# Fitting a nanobody to a bacterial effector binding domain

How can one binder satisfy a surface that is partly oily and partly polar? Nonpolar side chains need a close-fitting cover, while charged groups and backbone atoms need partners to replace the water they lose. That is the problem a nanobody faces on this target, a bacterial transcription activator effector binding domain-containing protein from Pseudomonadota.

Target sequence: MDRKTVEPMTVLYATQELTIPEVGRYAEKYLPELMAQAKQRDLKVVGPWVFISYQLPKNGKDRYRVEFCLPIAPADNPVAGAFPIKSLGQFSCAFVPYHGGLRQLFSQGYQPLVRDMVAAKMAFTGESREVYHAWNGPNSPDNRVEIQFGVA

Starting nanobody: QVQLQESGGGLVQPGGSLRLSCAASGFTSDYYTDSWVRQAPGEGREWVSYIYWNGYSTYYARSVKGRFTIARDNVKNTLYLLMDSLKSDDTAVYYCARSSPFGFSSRNRTHWGQGTQVTVSS

A model of the two together, with the target as the first chain:
Amino acid sequence: MDRKTVEPMTVLYATQELTIPEVGRYAEKYLPELMAQAKQRDLKVVGPWVFISYQLPKNGKDRYRVEFCLPIAPADNPVAGAFPIKSLGQFSCAFVPYHGGLRQLFSQGYQPLVRDMVAAKMAFTGESREVYHAWNGPNSPDNRVEIQFGVA
Amino acid sequence: QVQLQESGGGLVQPGGSLRLSCAASGFTSDYYTDSWVRQAPGEGREWVSYIYWNGYSTYYARSVKGRFTIARDNVKNTLYLLMDSLKSDDTAVYYCARSSPFGFSSRNRTHWGQGTQVTVSS
């Protein structure tokens, strides 16, 4: 576990209430639409996908809110379109890299991170993020996901 | 048609330096993450470092931070790993890899080079 402050960013995004097993299906829906919107609206993509979760549950049945975010360069007068744009402020987080398939993401990524945060007496803000540095399918050992838990 | 080719490996004494190179060809996307990954005999792969297409965002494994530097020359389409203060634990085959951070389907693949051997021996 390590700690950092993520710099402010501008994002083009879609929001969805879902359960954890549904994230892949909604990502397959929204991510191509967001890329197409960025091209149509002349938005410059500057970073990898960021999935922001609000009150991430510890089970696959509870519904929660996710934002599928595409980091973009700020624009003076962006053309309006099907998906909103917003600014994200600084984000103080505890984080770990995770390499592997999604089946072990919670047991080998999230659980050790939360355990370390509890031991360090860090307070979770309720906002967490997954930064998708590489994606090769849900079972691929070559995925690279950065897990970030917001801290006060 | 896509190809990644590593070079610059070899035998070096502890405390020595090496520069690895990875030439990329045949890629058409402007959006990618380039990585150095190493594998020692009998061990799993360790992501050593990666860099985004824009050149500004980098990552280093804790085991190499402060000793290794990743860099990219977009004109030559070449990825570098500058390795200083080499230790015996750095002995491994070093692969370069290119991934799309924007893929979400099984069609997205990490592309791998053939690897270059680095041996740090006293």

Numbering runs sequentially along each chain, without an antibody scheme. However plausible, the structures and binding effects here are computed, not measured. Each candidate adds substitutions to the incumbent, the best binder so far, and is compared with it.

## S105I

Is S105I likely to make the binder stickier toward the target?

Yes, it is predicted to be far stickier. In the binder's CDR3 loop, serine only grazes target W135 and G137, whereas isoleucine rests against target L31, P32, M35 and W49. Covering this nonpolar patch probably explains the gain. The candidate becomes the incumbent.

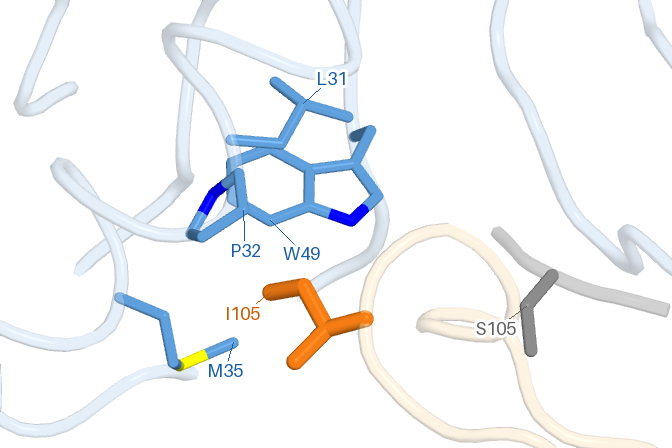
S105I, with the old binder laid onto the new pose, shows the old side chain in gray, the new in orange, and target L31, P32, M35 and W49 in blue. These views use one predicted model apiece and draw its polar contacts as dashes; the text follows the consensus of the predictions, so the two can differ.

## T33S, S100D and I105S

Would you expect T33S, S100D and I105S to destabilise the complex?

Yes, severe destabilisation is predicted, and the incumbent stays. No reliable pose emerges. Binder T33 and S100 make only light contact around target H133, so removing I105 from its nonpolar patch is a natural suspect, though all three may contribute.

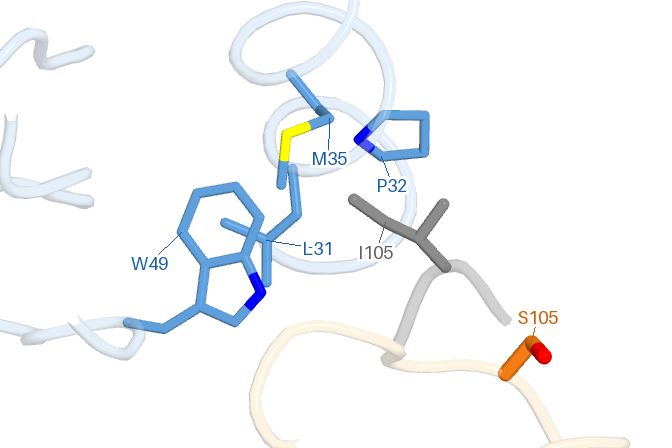
I105S is laid onto the earlier pose beside target L31, P32, M35 and W49.

## S35E and I105V

If we introduce S35E and I105V, should we expect the binder to improve?

Yes, improvement is expected, and both are carried forward. In CDR1, position 35 trades a hydrogen bond with target R144 for a salt bridge, while the smaller valine reaches the same target residues as isoleucine. Either substitution could be responsible.

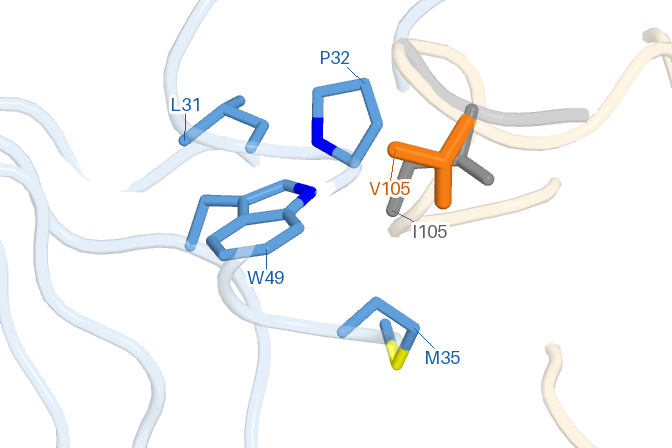
I105V appears with target L31, P32, M35 and W49.

## W53Y and F104R

Do W53Y and F104R make the binder stick better?

No, predicted binding is far worse, and neither is kept. The incumbent's W53 lies along target V45, V46 and G47, and its F104 sits among target A27, L31, W49, F51, Y132 and W135. Arginine's charge probably suits that hydrophobic pocket poorly, but the candidate cannot be placed confidently, and W53Y may share the blame.

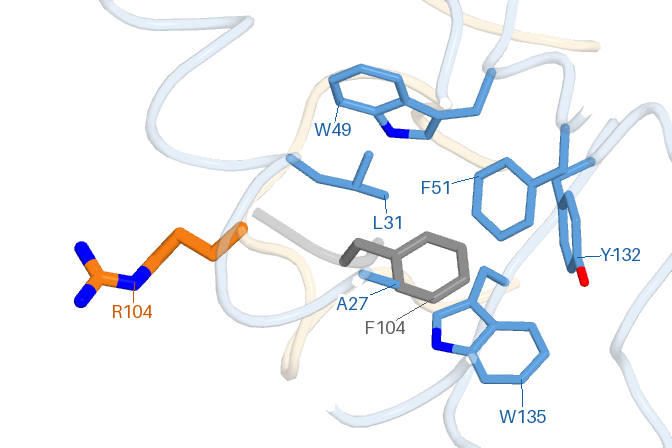
F104R is laid onto the earlier pose among target L31, W49, F51, Y132 and W135.

## Y31D, E35S and V105S

In which direction do Y31D, E35S and V105S push binding?

Sharply downward in the prediction, so the incumbent stands. Binder position 31 lets go of target V45, position 35 loses its salt bridge to target R144, and position 105 leaves the nonpolar patch to brush target W135 and G137. The separate costs are unknown.

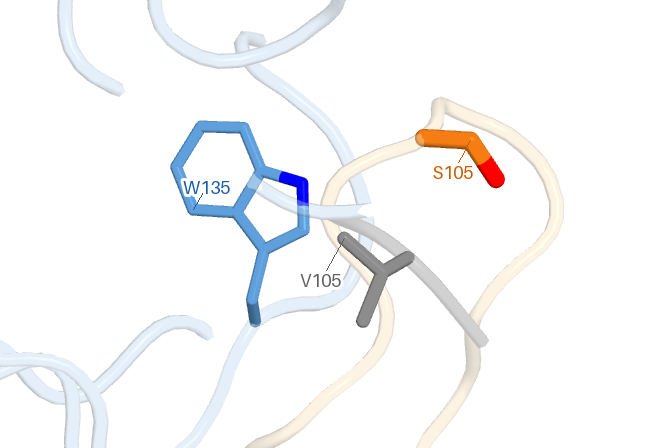
V105S appears near target W135, with the old binder laid onto the new pose.

## Y56W and V105I

Do Y56W and V105I hurt or help binding?

They are predicted to hurt, and are set aside. Neither ring at binder position 56 finds a steady partner. Isoleucine meets target L31, P32 and M35 but misses W49, and binder F102 loses target G47. These modest changes do not clearly explain the decline.

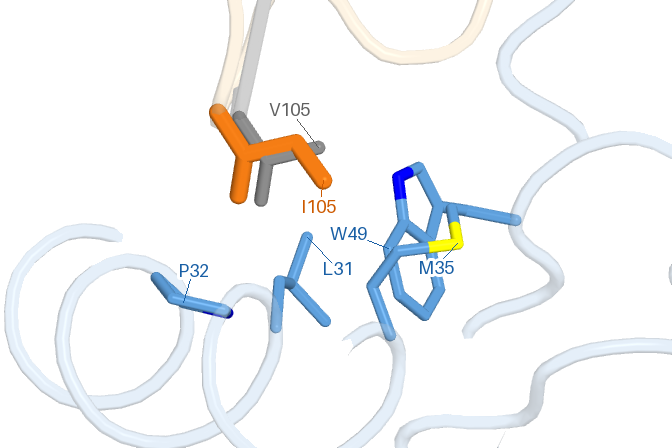
V105I is shown beside target L31, P32, M35 and W49.

## S99W and F102L

Are S99W and F102L likely to make the binder stickier?

No, it is predicted to be much less sticky, with no dependable pose. In the incumbent, which remains, S99 sits against target A134 and F102 spans target M35, V45, G47, P48, W49 and L70. Tryptophan may crowd the first site, and leucine may underfill the second.

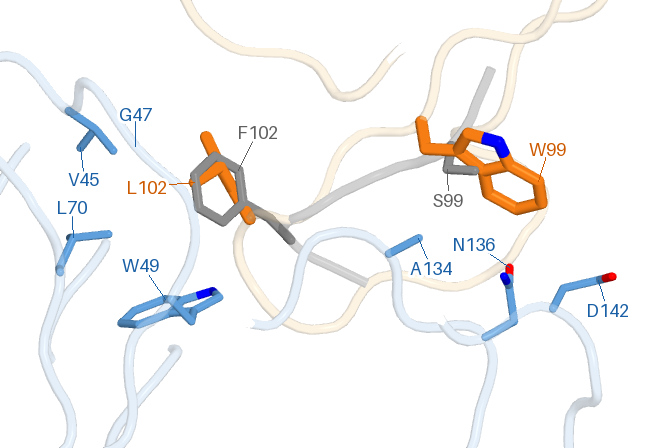
F102L and S99W appear with target V45, G47, W49, L70 and A134.

## Y31V, Y50A and Y52F

Would you expect Y31V, Y50A and Y52F to destabilise the complex?

Yes, the modelled complex is less stable, so none is kept. Binder V31 loses target V45, and alanine removes Y50's hydrogen bonds to target H133 and E146. Binder F52 touches target H133 but lacks the hydroxyl to bond with it. Lost polar contacts and lost packing could both matter.

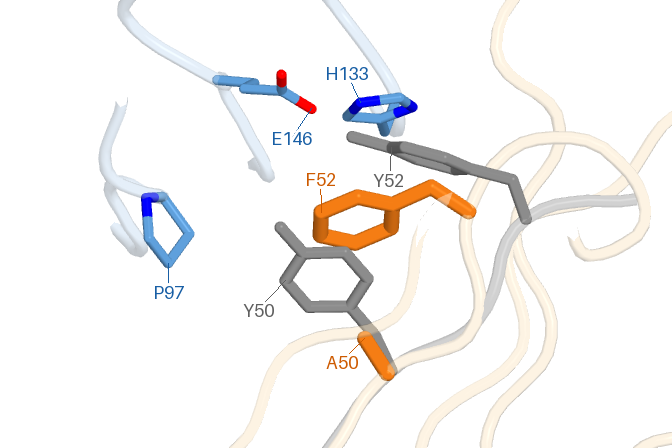
Y52F and Y50A appear near target P97, H133 and E146, with the old binder laid onto the new pose.

## G103L and T110I

If we introduce G103L and T110I, should the binder improve?

No, expect a steep decline, leaving the incumbent in place. Binder G103 only skims target W135, while T110 hydrogen-bonds to target N136 and leans on D142. Leucine may distort the loop, and isoleucine lacks threonine's hydroxyl, but no trustworthy pose is available to show either effect.

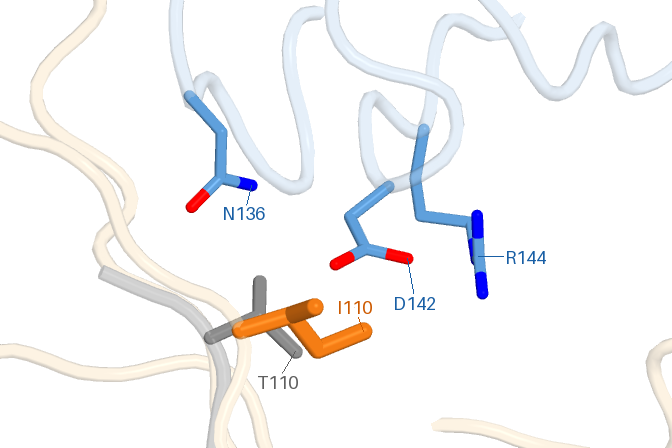
T110I is laid onto the earlier pose beside target N136, D142 and R144.

## P101S

Does P101S make the binder stick better to the target?

No, computed binding is much worse, so proline stays. Its ring rests on target P48, whereas serine makes only glancing contact with target P48, W49, Y132 and H133. Proline probably supplies both nonpolar packing and a backbone restraint that positions neighbouring binder F102.

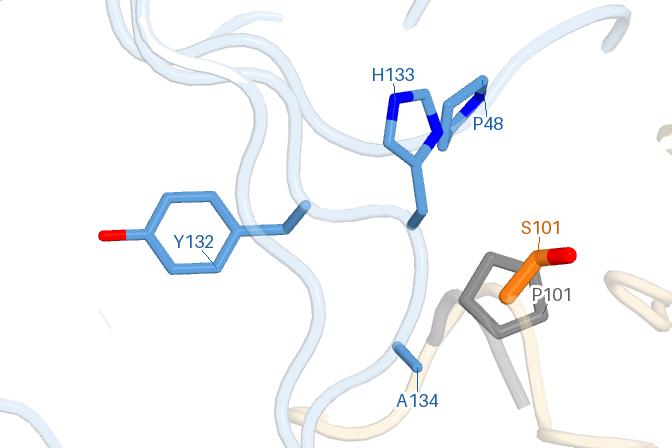
P101S is shown with target P48, Y132, H133 and A134.

## E35S, Y52L and Y56W

In which direction do E35S, Y52L and Y56W push binding?

Strongly upward, by prediction, making this the new incumbent. In CDR2, L52 gives up tyrosine's hydrogen bond but fits against target P48 and H133, W56 reaches target G47, and S57 now hydrogen-bonds to target H133. Binder position 35 returns to a hydrogen bond with target R144, so the salt bridge appears dispensable.

W56 finds no steady partner in the earlier candidate that retains Y52. The smaller leucine may let it settle here, although no candidate isolates that effect.

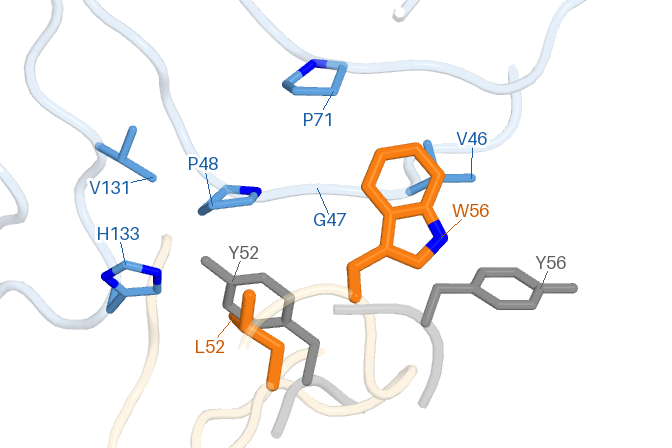
Y52L and Y56W appear with target V46, G47, P48 and H133.

## P101Y and F102I

Do P101Y and F102I hurt or help binding?

They are expected to hurt badly, and neither is kept. The pose shifts: binder Y101 takes over target M35, V45, W49 and L70, all former partners of F102, while I102 retains only M35. Hydrogen bonds to target R144 and H99 disappear. Filling this site from the neighbouring position seems to misalign the rest of the interface.

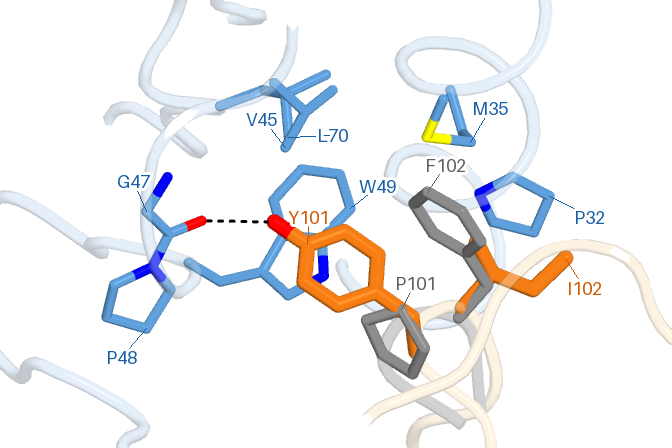
P101Y and F102I appear with target M35, V45, P48, W49 and L70, with the old binder laid onto the new pose.

## L52Y, W56G and N108S

Are L52Y, W56G and N108S likely to make the binder stickier?

No, it is modelled as far less sticky, and the incumbent holds. Binder Y52 regains its hydrogen bond to target H133 as S57 loses its own. Glycine gives up target G47, and binder S108 lacks asparagine's hydrogen bonds to target N136 and the W135 backbone. Together, the losses apparently outweigh the gains.

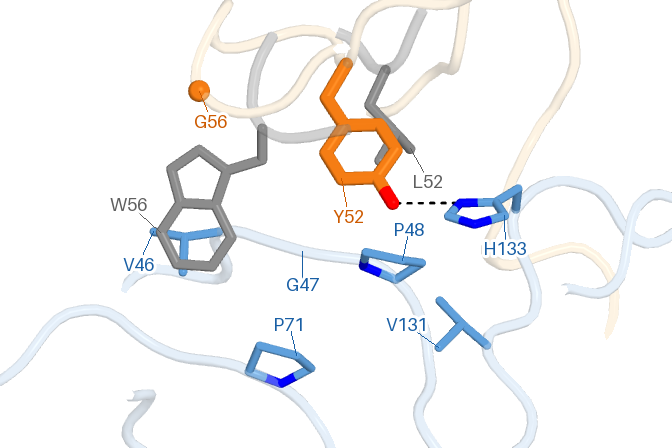
L52Y and W56G are shown near target V46, G47, P48 and H133.

## F104W

Would you expect F104W to destabilise the complex?

Yes, a large loss of stability is predicted, so phenylalanine stays. Tryptophan touches the same pocket residues, which leaves the result unexplained locally. Elsewhere, contacts rearrange, with binder Y31 losing target V45 and binder Y50 losing its hydrogen bond to target H99. The larger ring may fit only by nudging the binder out of register.

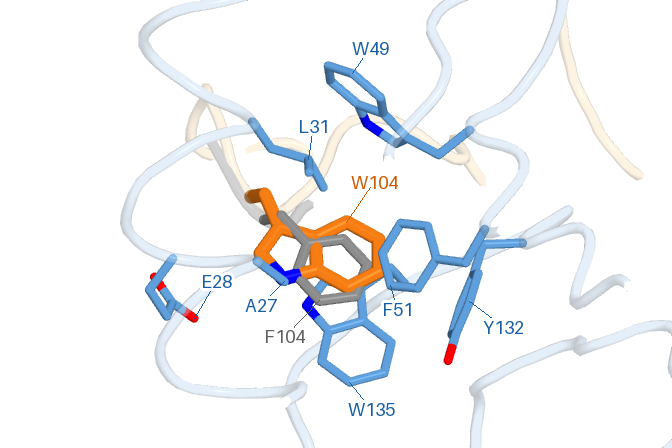
F104W sits among target A27, L31, W49, F51, Y132 and W135.

## G103L

If we introduce G103L alone, should we expect improvement?

No, expect a large decline, and the incumbent is unchanged. Glycine hardly contacts target W135, yet replacing it leaves no convincing pose. The loop probably needs glycine's small size or backbone freedom. This could also account for the earlier result with T110I, whose own effect remains unknown.

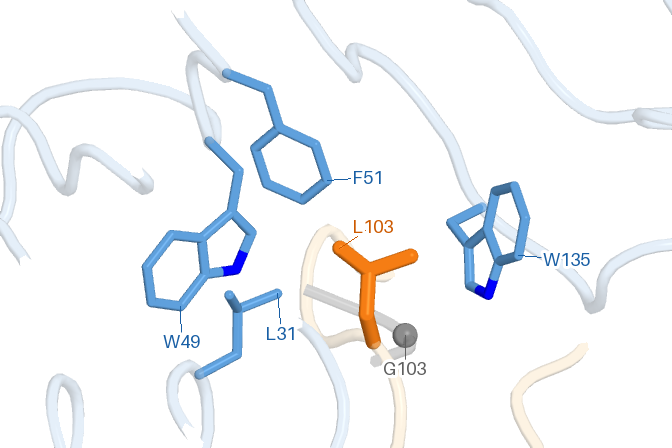
G103L appears beside target L31, W49, F51 and W135.

## N54Y, F104L and N108Y

Do N54Y, F104L and N108Y make the binder stick better?

No, predicted binding is far worse, the pose is uncertain, and none is kept. In the incumbent, N54 hydrogen-bonds to the backbone of target V46, N108 bonds to target W135 and N136, and F104 occupies the aromatic pocket. Bulky tyrosines may break those bonds, and leucine may fill the pocket poorly.

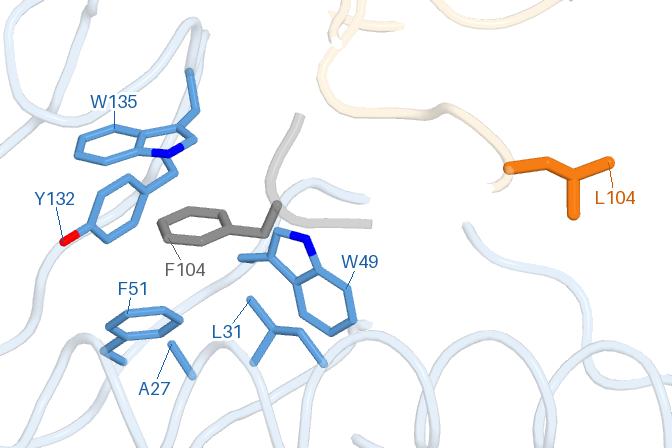
F104L is laid onto the earlier pose among target L31, W49, F51, Y132 and W135.

## The resulting design

Which candidate ranks best overall?

The one made by E35S, Y52L and Y56W does. It differs from the start by Y52L, Y56W and S105V, and is predicted to bind far better, with a confidently modelled interface.

Its sequence: QVQLQESGGGLVQPGGSLRLSCAASGFTSDYYTDSWVRQAPGEGREWVSYILWNGWSTYYARSVKGRFTIARDNVKNTLYLLMDSLKSDDTAVYYCARSSPFGFVSRNRTHWGQGTQVTVSS

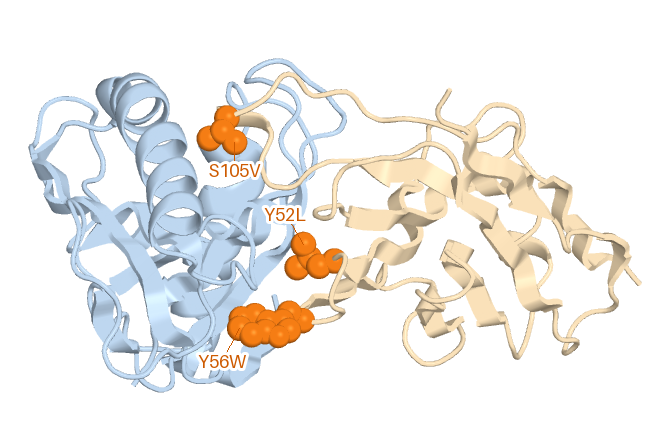
The whole complex shows the target in pale blue and the binder in pale orange, with the Y52L, Y56W and S105V side chains as orange spheres.

## What does this target want from a binder?

The predictions favor a precisely shaped hydrophobic CDR3. Binder P101 rests on target P48, F102 covers the surface around target M35, V45 and L70, and F104 fills the pocket lined by target W49, F51, Y132 and W135. Position 105 does well with valine or isoleucine against target L31 and P32. Single substitutions support proline at 101, glycine at 103, phenylalanine at 104 and a nonpolar side chain at 105, while the case for F102 rests on combined changes.

Around this core, the predictions favor binder L52 together with W56, and a polar rim: binder S35 facing target R144, N54 facing the target V46 backbone, and N108 and T110 facing target N136. These preferences also come from grouped substitutions and are less certain.

The predictions argue against serine at binder positions 101 and 105, bulk at 103 and a larger ring at 104, and more tentatively against charge at 104 or aliphatic replacements for either phenylalanine. Hydrophobic side chains appear to help only where their shape fits and the surrounding polar contacts can still form.